The target is a bacterial regulatory protein of the ArsR family, from Akkermansia. The site of interest lies on its helices, where nonpolar side chains sit among several acidic and basic ones.

Target sequence: MLAELAVFFKMLSEPVRLRLLSSICTEGEATVGELVERLQIQQSVASKHLKLLFESGFVGKKPDKGRTLYFLPDDTLCDLCGLAAEKIMSRATYYRELLDGAAPRSEGV

The starting design is a helical minibinder of 65 residues: PPLTDAEKRSNVSTLYGMAVAHRKRQVRRRLAGTGDEARIQAEQDEAERQTRAEAERYLAEVLAQ

Predicted complex (target, then binder):
């Protein structure tokens, strides 16, 4: 029960896999070559992590004109990661406001 | 080891991409029934502008650490 949930989040805990997922979320389906070019990572690194994502059911793949396109089967991962990204980007401001007390204040410039 | 400024920028770009894609999807889900593509585009553009401002502020905070 909780072990399966832990494995699910462990797949998302790798920055390279998050970058791959972000690229597919924002640009749609992509080949290994497109992901390599966009992210400026080695092809062996991209292929390794895409294989892990595919074997875990996080991404699908389909043939296209002699290439393999990787895609997200639904919006669930993109929604989850998008909400987490929003939370992370807002935490520094929220934390500073809590330390400042009842009202937001301007830090020095 | 500590992240370089280039790595910090790359990481924030990833967060931005995920957040903006999600927010644009939410706009389309909310407004799909209207059929008003101009309004959908305008609200998606506003969501992108707001998400970019948040990401830029967050990046500034991370670089200042």
């Amino acid at each position: 029960m909780l072990a399966e949930l832990a494995v699910f989040f462990k797949m998302l805990s790798e920055p390279v896999r998050l970058r791959l997922l972000s690229s597919i979320c924002t640009e749609g389906e992509a080949t290994v070559g497109e992901l390599v070019e966009r992210l400026q990572i080695q092809q062996s690194v991209a292929s390794k992590h895409l294989k892990l994502l595919f074997e875990s059911g996080f991404v699908g793949k389909k043939p296209d004109k002699g290439r393999t396109l990787y895609f997200l089967p639904d919006d669930t991962l993109c929604d989850l990661c998008g909400l987490a990204a929003e939370k992370i980007m807002s935490r520094a401001t929220y934390y500073r406001e809590l330390l400042d007390g009842a009202a937001p204040r301007s830090e020095g410039v | 080891p500590p992240l370089t400024d280039a790595e910090k920028r790359s990481n924030v770009s990833t967060l931005y991409g995920m957040a903006v894609a999600h927010r644009k999807r939410q706009v389309r889900r909310r407004l799909a029934g209207t059929g008003d593509e101009a309004r959908i585009q305008a609200e998606q553009d506003e969501a992108e502008r707001q998400t970019r401002a948040e990401a830029e502020r967050y990046l500034a905070e991370v670089l200042a650490q």

All structures here are predicted, and the binding outcomes are computed from them rather than measured.

The binder's first helix supplies most of the starting interface. Its T14, L15 and M18 rest against the target's L18, R19, S22, C81, A85, I88 and M89, while its H22, R23, R25 and R29 meet the target's acidic D75, D79 and E86. From the second helix, binder R57 and Y58 reach target T93, I88 and M89. Each design modifies the baseline, the best sequence up to that point.

## Design 1: G17K/M18F

If the binder undergoes G17K/M18F, its complex with the target is predicted to form more readily. On the first helix, phenylalanine keeps methionine's contacts with target L18, S22 and C81 and extends to L21 and C25. Lysine lies against target S22 and T26, which glycine only grazes, although binder T14 loses its backbone hydrogen bond to target S22. The broad ring plausibly fills this largely nonpolar patch better, but this comparison cannot divide the credit. Both replacements enter the baseline.

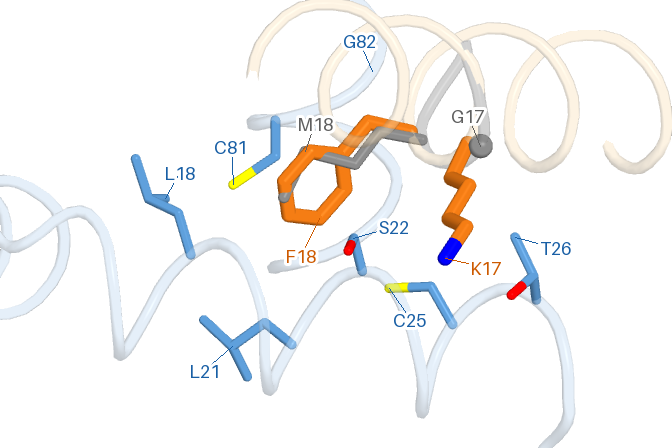
G17K/M18F beside target L18, L21, S22, C25, T26 and C81, with old side chains gray, new ones orange and target residues blue. Throughout, dashed lines are the polar contacts of just the one model drawn; some don't hold up in repeat predictions, and the text doesn't count them.

## Design 2: H22R

Introducing H22R gives no shift in predicted binding. Like histidine, this first-helix arginine lies against target D79, G82 and L83. It trades a hydrogen bond to target D79 for a salt bridge to E86, while binder R25 loses hold of target C78. Gains and losses may cancel, and histidine stays.

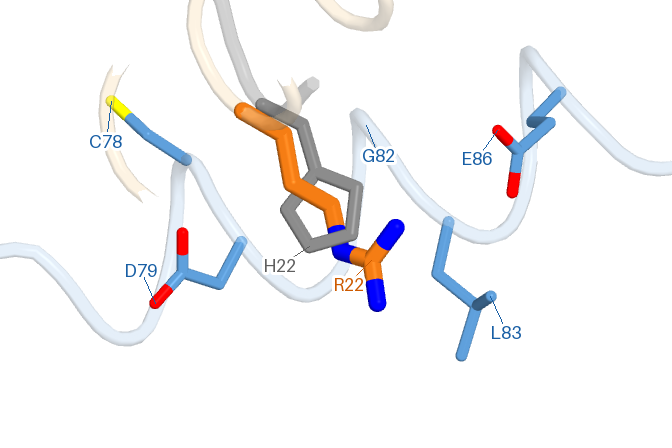
H22R with target C78, D79, G82, L83 and E86.

## Design 3: R57H/Y58F

For modelled binding, R57H/Y58F is inconsequential. In the baseline's second helix, R57 only brushes target T93, and histidine does the same. Phenylalanine preserves tyrosine's contacts with target I88, M89 and A92, suggesting that this nonpolar surface has little use for the hydroxyl. Neither replacement is kept.

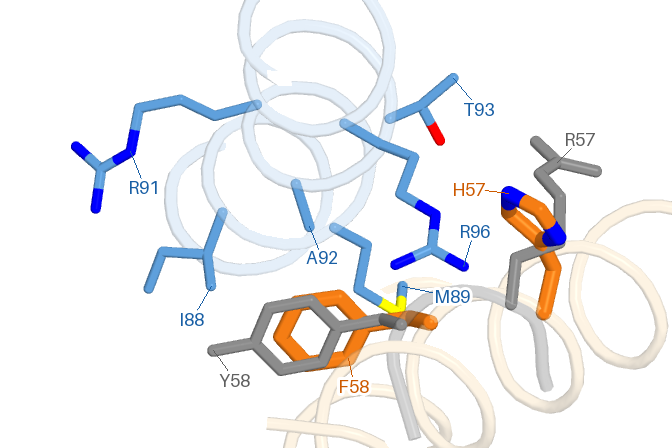
R57H/Y58F near target I88, M89, A92 and T93.

## Design 4: T14K

The T14K mutant looks like a large step backward in predicted binding. Threonine, on the first helix, nestles against target L18 and R19, whereas lysine finds no lasting partner. Binder K17 also parts from target S22 and T26, and binder F18 from target L18. A long cation may fit poorly beside the target's arginine, unsettling its neighbours. The baseline retains threonine.

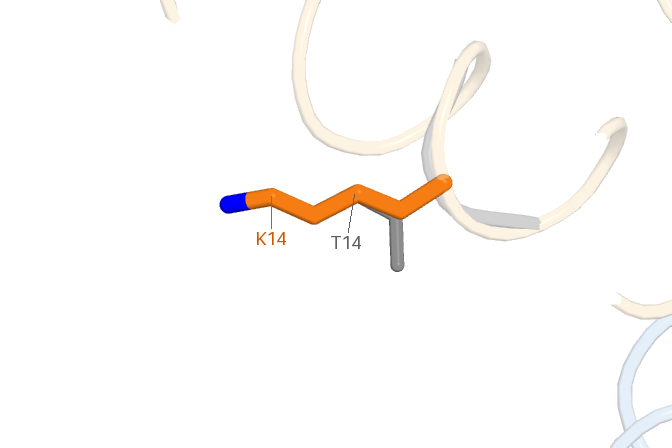
T14K, with the old binder superimposed on the new pose and no target residue near enough to draw.

## Design 5: A19L/A21K

The expected change in binding for A19L/A21K is essentially none. On the first helix, leucine makes firmer contact than alanine with target E86 and M89, and lysine maintains the contact with target C25. Binder R25 gains a salt bridge to target D75, but binder K17 and R23 lose packing against the target. The larger side chains seem merely to redistribute contact and are not adopted.

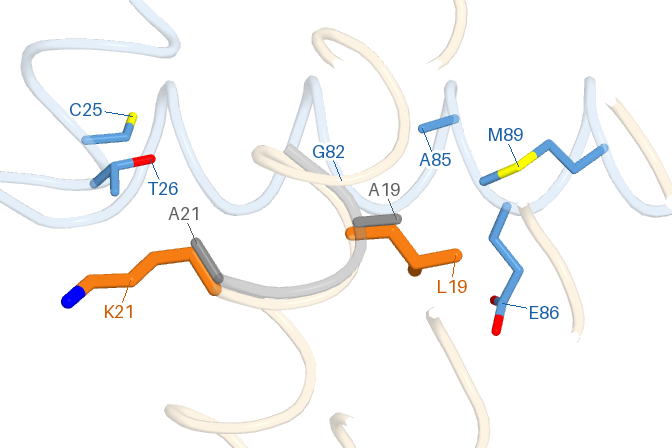
A19L/A21K with target C25, T26, E86 and M89.

## Design 6: N11D

With N11D, the complex is predicted to form about as readily as before. Neither asparagine nor aspartate engages the target consistently from this first-helix position, which probably explains why the added charge is tolerated. The baseline stands.

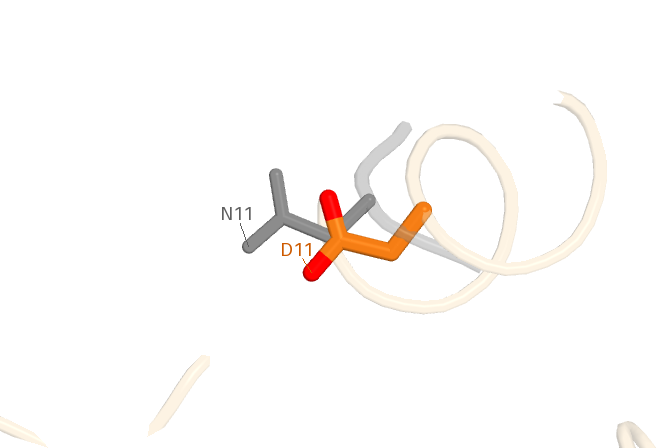
N11D, with no target residue close enough to appear.

## Design 7: Y16F/E54F

Introduce Y16F/E54F and the result is no shift in computed binding. On the second helix, F54 reaches target M89, S90 and T93, where glutamate has no regular partner. Meanwhile, position 16 on the first helix loses its faint contact with target M89, and binder R23 and Y58 no longer nestle against target E86 and I88, respectively. The new contacts may only compensate for the old. Both replacements are set aside.

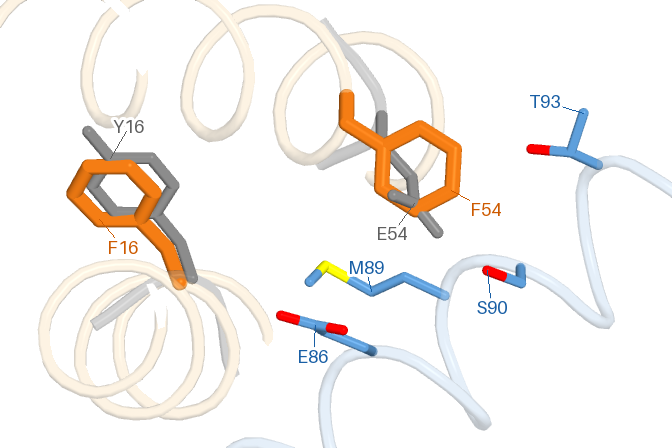
Y16F/E54F near target E86, M89, S90 and T93.

## Design 8: Y16F/Y58F

For predicted affinity, Y16F/Y58F is of little consequence. The binder's ring at 16 still skims target M89, and its ring at 58 holds target I88 and M89 while slipping from A92. Neither hydroxyl appears important, and the baseline keeps both tyrosines.

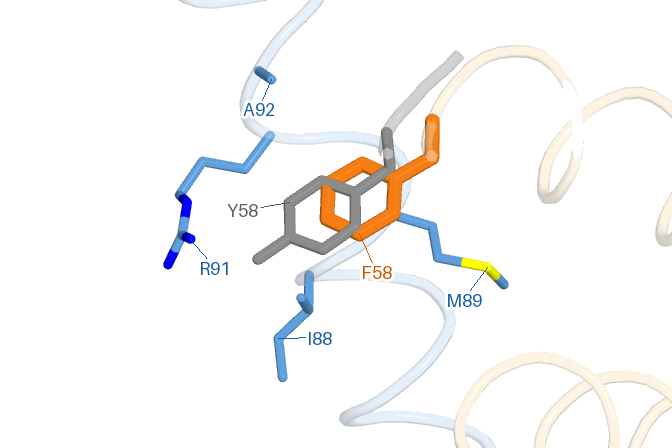
Y58F with target I88, M89, R91 and A92.

## Design 9: V20L

The V20L mutant looks level with the baseline in modelled binding. Valine and leucine alike make no persistent target contact from this point on the first helix, so the extra carbon presumably has nothing to bury against. Valine remains.

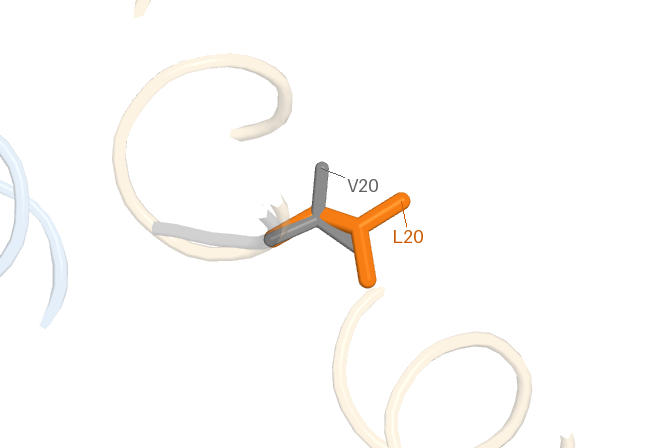
V20L, with no target residue within drawing distance.

## Design 10: Y16I/Y58F

The predicted change in binding for Y16I/Y58F is negligible. Isoleucine grazes target M89 as tyrosine does, and binder F58 covers target I88, M89 and A92. Binder K17 loses target T26 at no evident cost. Position 16 apparently need not be aromatic, and the baseline is unchanged.

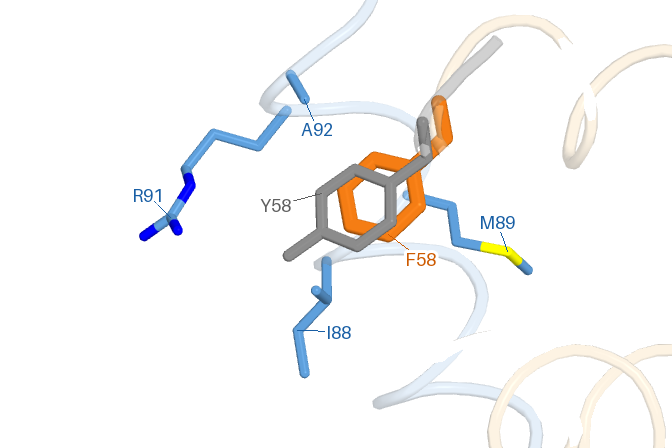
The Y58F replacement beside target I88, M89, R91 and A92.

## Design 11: Y16F

If the binder undergoes Y16F alone, the complex is expected to form about as readily. Either ring makes only glancing contact with target M89, consistent with a position on the rim of the interface. The replacement is not carried forward.

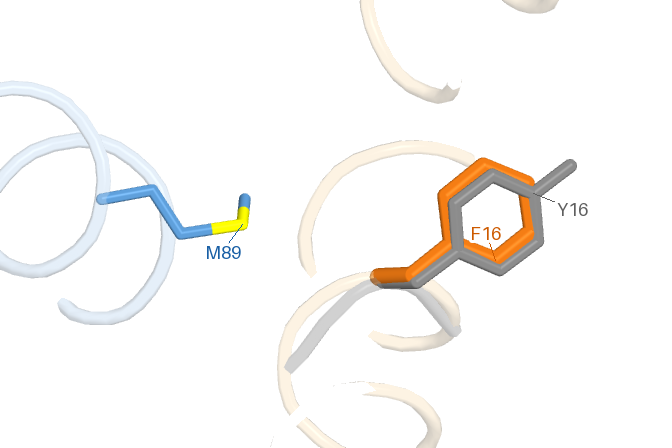
Y16F next to target M89.

## Design 12: F18V

Introducing F18V brings a decline in predicted binding. Valine retains target S22 and C81 and picks up G82, but gives up L18, L21 and C25. Binder K17 also loses target S22. Nonpolar character alone seems insufficient here: a short, branched side chain cannot span the patch that the ring covers. Phenylalanine stays.

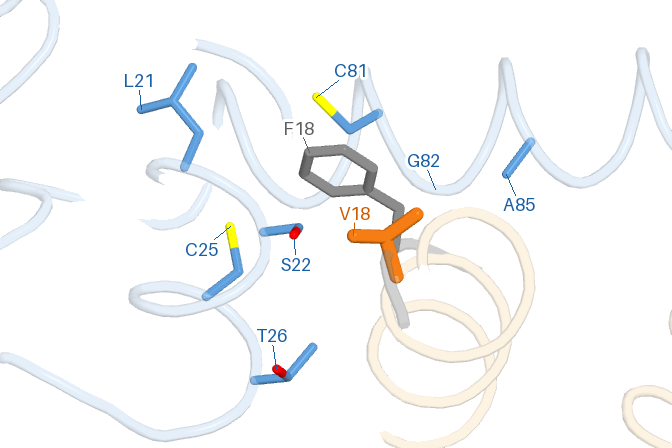
F18V among target L21, S22, C25, C81 and G82.

## Design 13: T14Q/L15F

For computed binding, T14Q/L15F is very harmful. On the first helix, phenylalanine meets the same target residues as leucine, A85, I88 and M89. Glutamine forms a hydrogen bond to target S22 but abandons L18 and R19, and binder K17 and F18 lose the same contacts as with T14K. That resemblance suggests trouble with long side chains at position 14, charged or not, although L15F may share the blame. Neither is adopted.

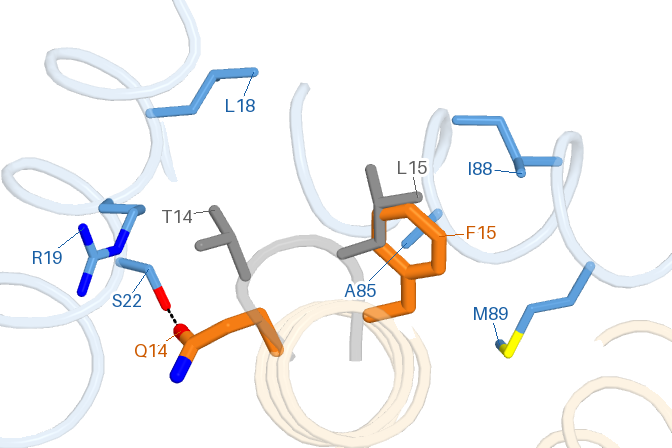
T14Q/L15F with target L18, R19, S22, A85, I88 and M89.

## Design 14: R29K

The R29K mutant looks like an even trade in predicted binding. Late in the first helix, lysine preserves arginine's salt bridge to target D79 but not that to D75, and binder R25 releases target C78. A positive charge near the acidic patch may be sufficient. The baseline keeps arginine.

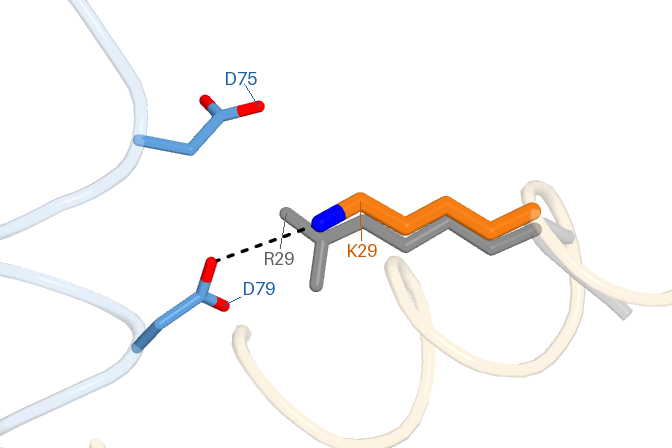
R29K facing target D75 and D79.

## Design 15: R25L

The predicted change in binding for R25L is an increase. This first-helix arginine lies along target D75 and C78, donates a hydrogen bond to the C78 backbone and forms a salt bridge with D79. Leucine retains only the contact with D75, so the contacts do not explain the gain. One possibility is that leucine supports the helix while easing repulsion with binder R29, a turn away. R25L joins the baseline.

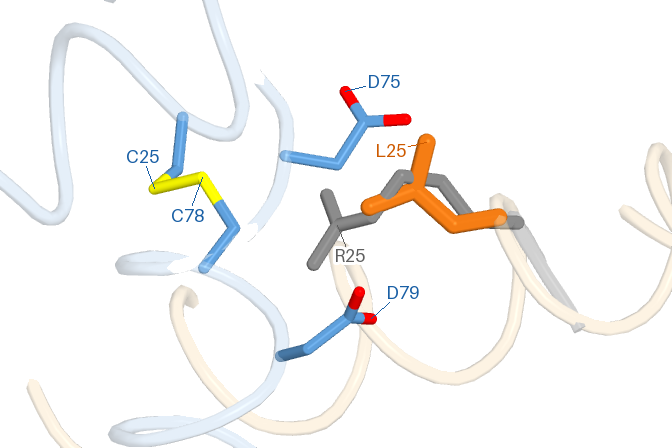
R25L near target C25, D75, C78 and D79.

## Design 16: F18M

If the binder undergoes F18M, the complex is predicted to form far less readily. Methionine holds target L18, S22 and C81 but misses L21 and C25. Binder S10 also loses a hydrogen bond to target R19, and binder T14 and K17 part from target L18 and S22, respectively. Because binder K17 remains in the sequence, this reversal isolates the value of the ring. Valine likewise loses target L21 and C25, so reaching them probably matters. Phenylalanine is retained.

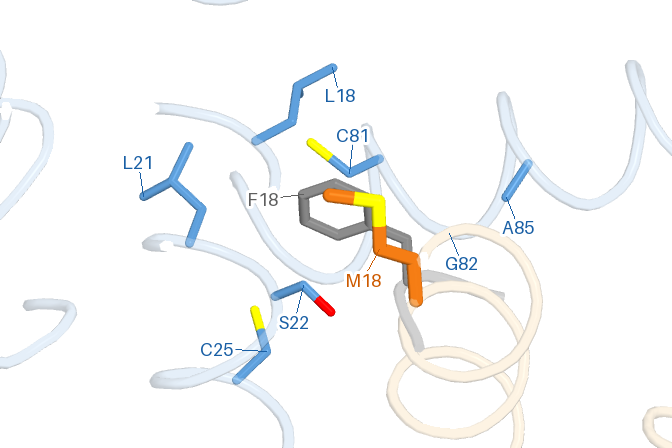
F18M among target L18, L21, S22, C25 and C81.

## Design 17: A21F/R29P

Introduce A21F/R29P and the result is a steep decline in modelled binding. Phenylalanine adds target D75 and C78 to alanine's contact with C25, and binder L25 gains target D79. Proline, however, forfeits the salt bridges to target D75 and D79 and, lacking an amide hydrogen, may distort the first helix. It is the likelier cause, but neither replacement is tested alone. Both are discarded.

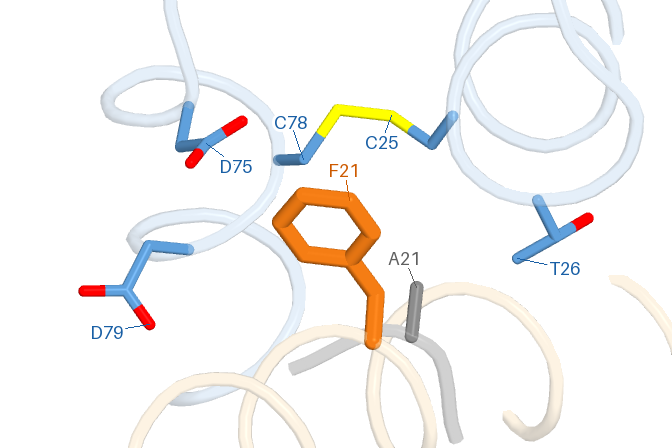
A21F with target C25, T26, D75, C78 and D79.

## The resulting binder

The best design is G17K/M18F/R25L. It is predicted to bind far better than the starting design, and its interface is modelled with confidence.

Final sequence: PPLTDAEKRSNVSTLYKFAVAHRKLQVRRRLAGTGDEARIQAEQDEAERQTRAEAERYLAEVLAQ

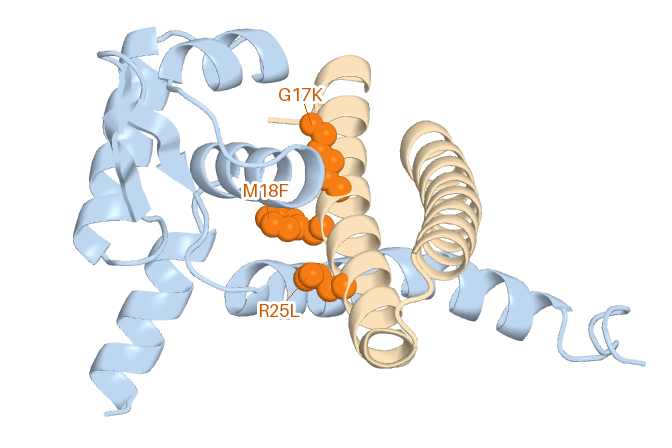
The whole final complex, with the target pale blue, the binder pale orange and side chains that differ from the start as orange spheres.

The predictions favor a binder anchored by its first helix, with phenylalanine at 18 spanning target L18, L21, S22, C25 and C81, and a compact threonine at 14 beside target L18. Binder K17 borders this anchor, although its own contribution is untested. Binder L15 and a ring at 58, either tyrosine or phenylalanine, cover the nonpolar surface around target I88 and M89.

Toward the target's acidic D75, D79 and E86, the favored binder presents histidine or arginine at 22, arginine at 23, and arginine or lysine at 29, yet does better with leucine than arginine at 25. The replacements tried at binder positions 11, 16, 19, 20, 54 and 57 offer no predicted advantage, even where they add contacts. The predictions disfavor methionine or valine at 18, lysine at 14, and the pairs T14Q/L15F and A21F/R29P.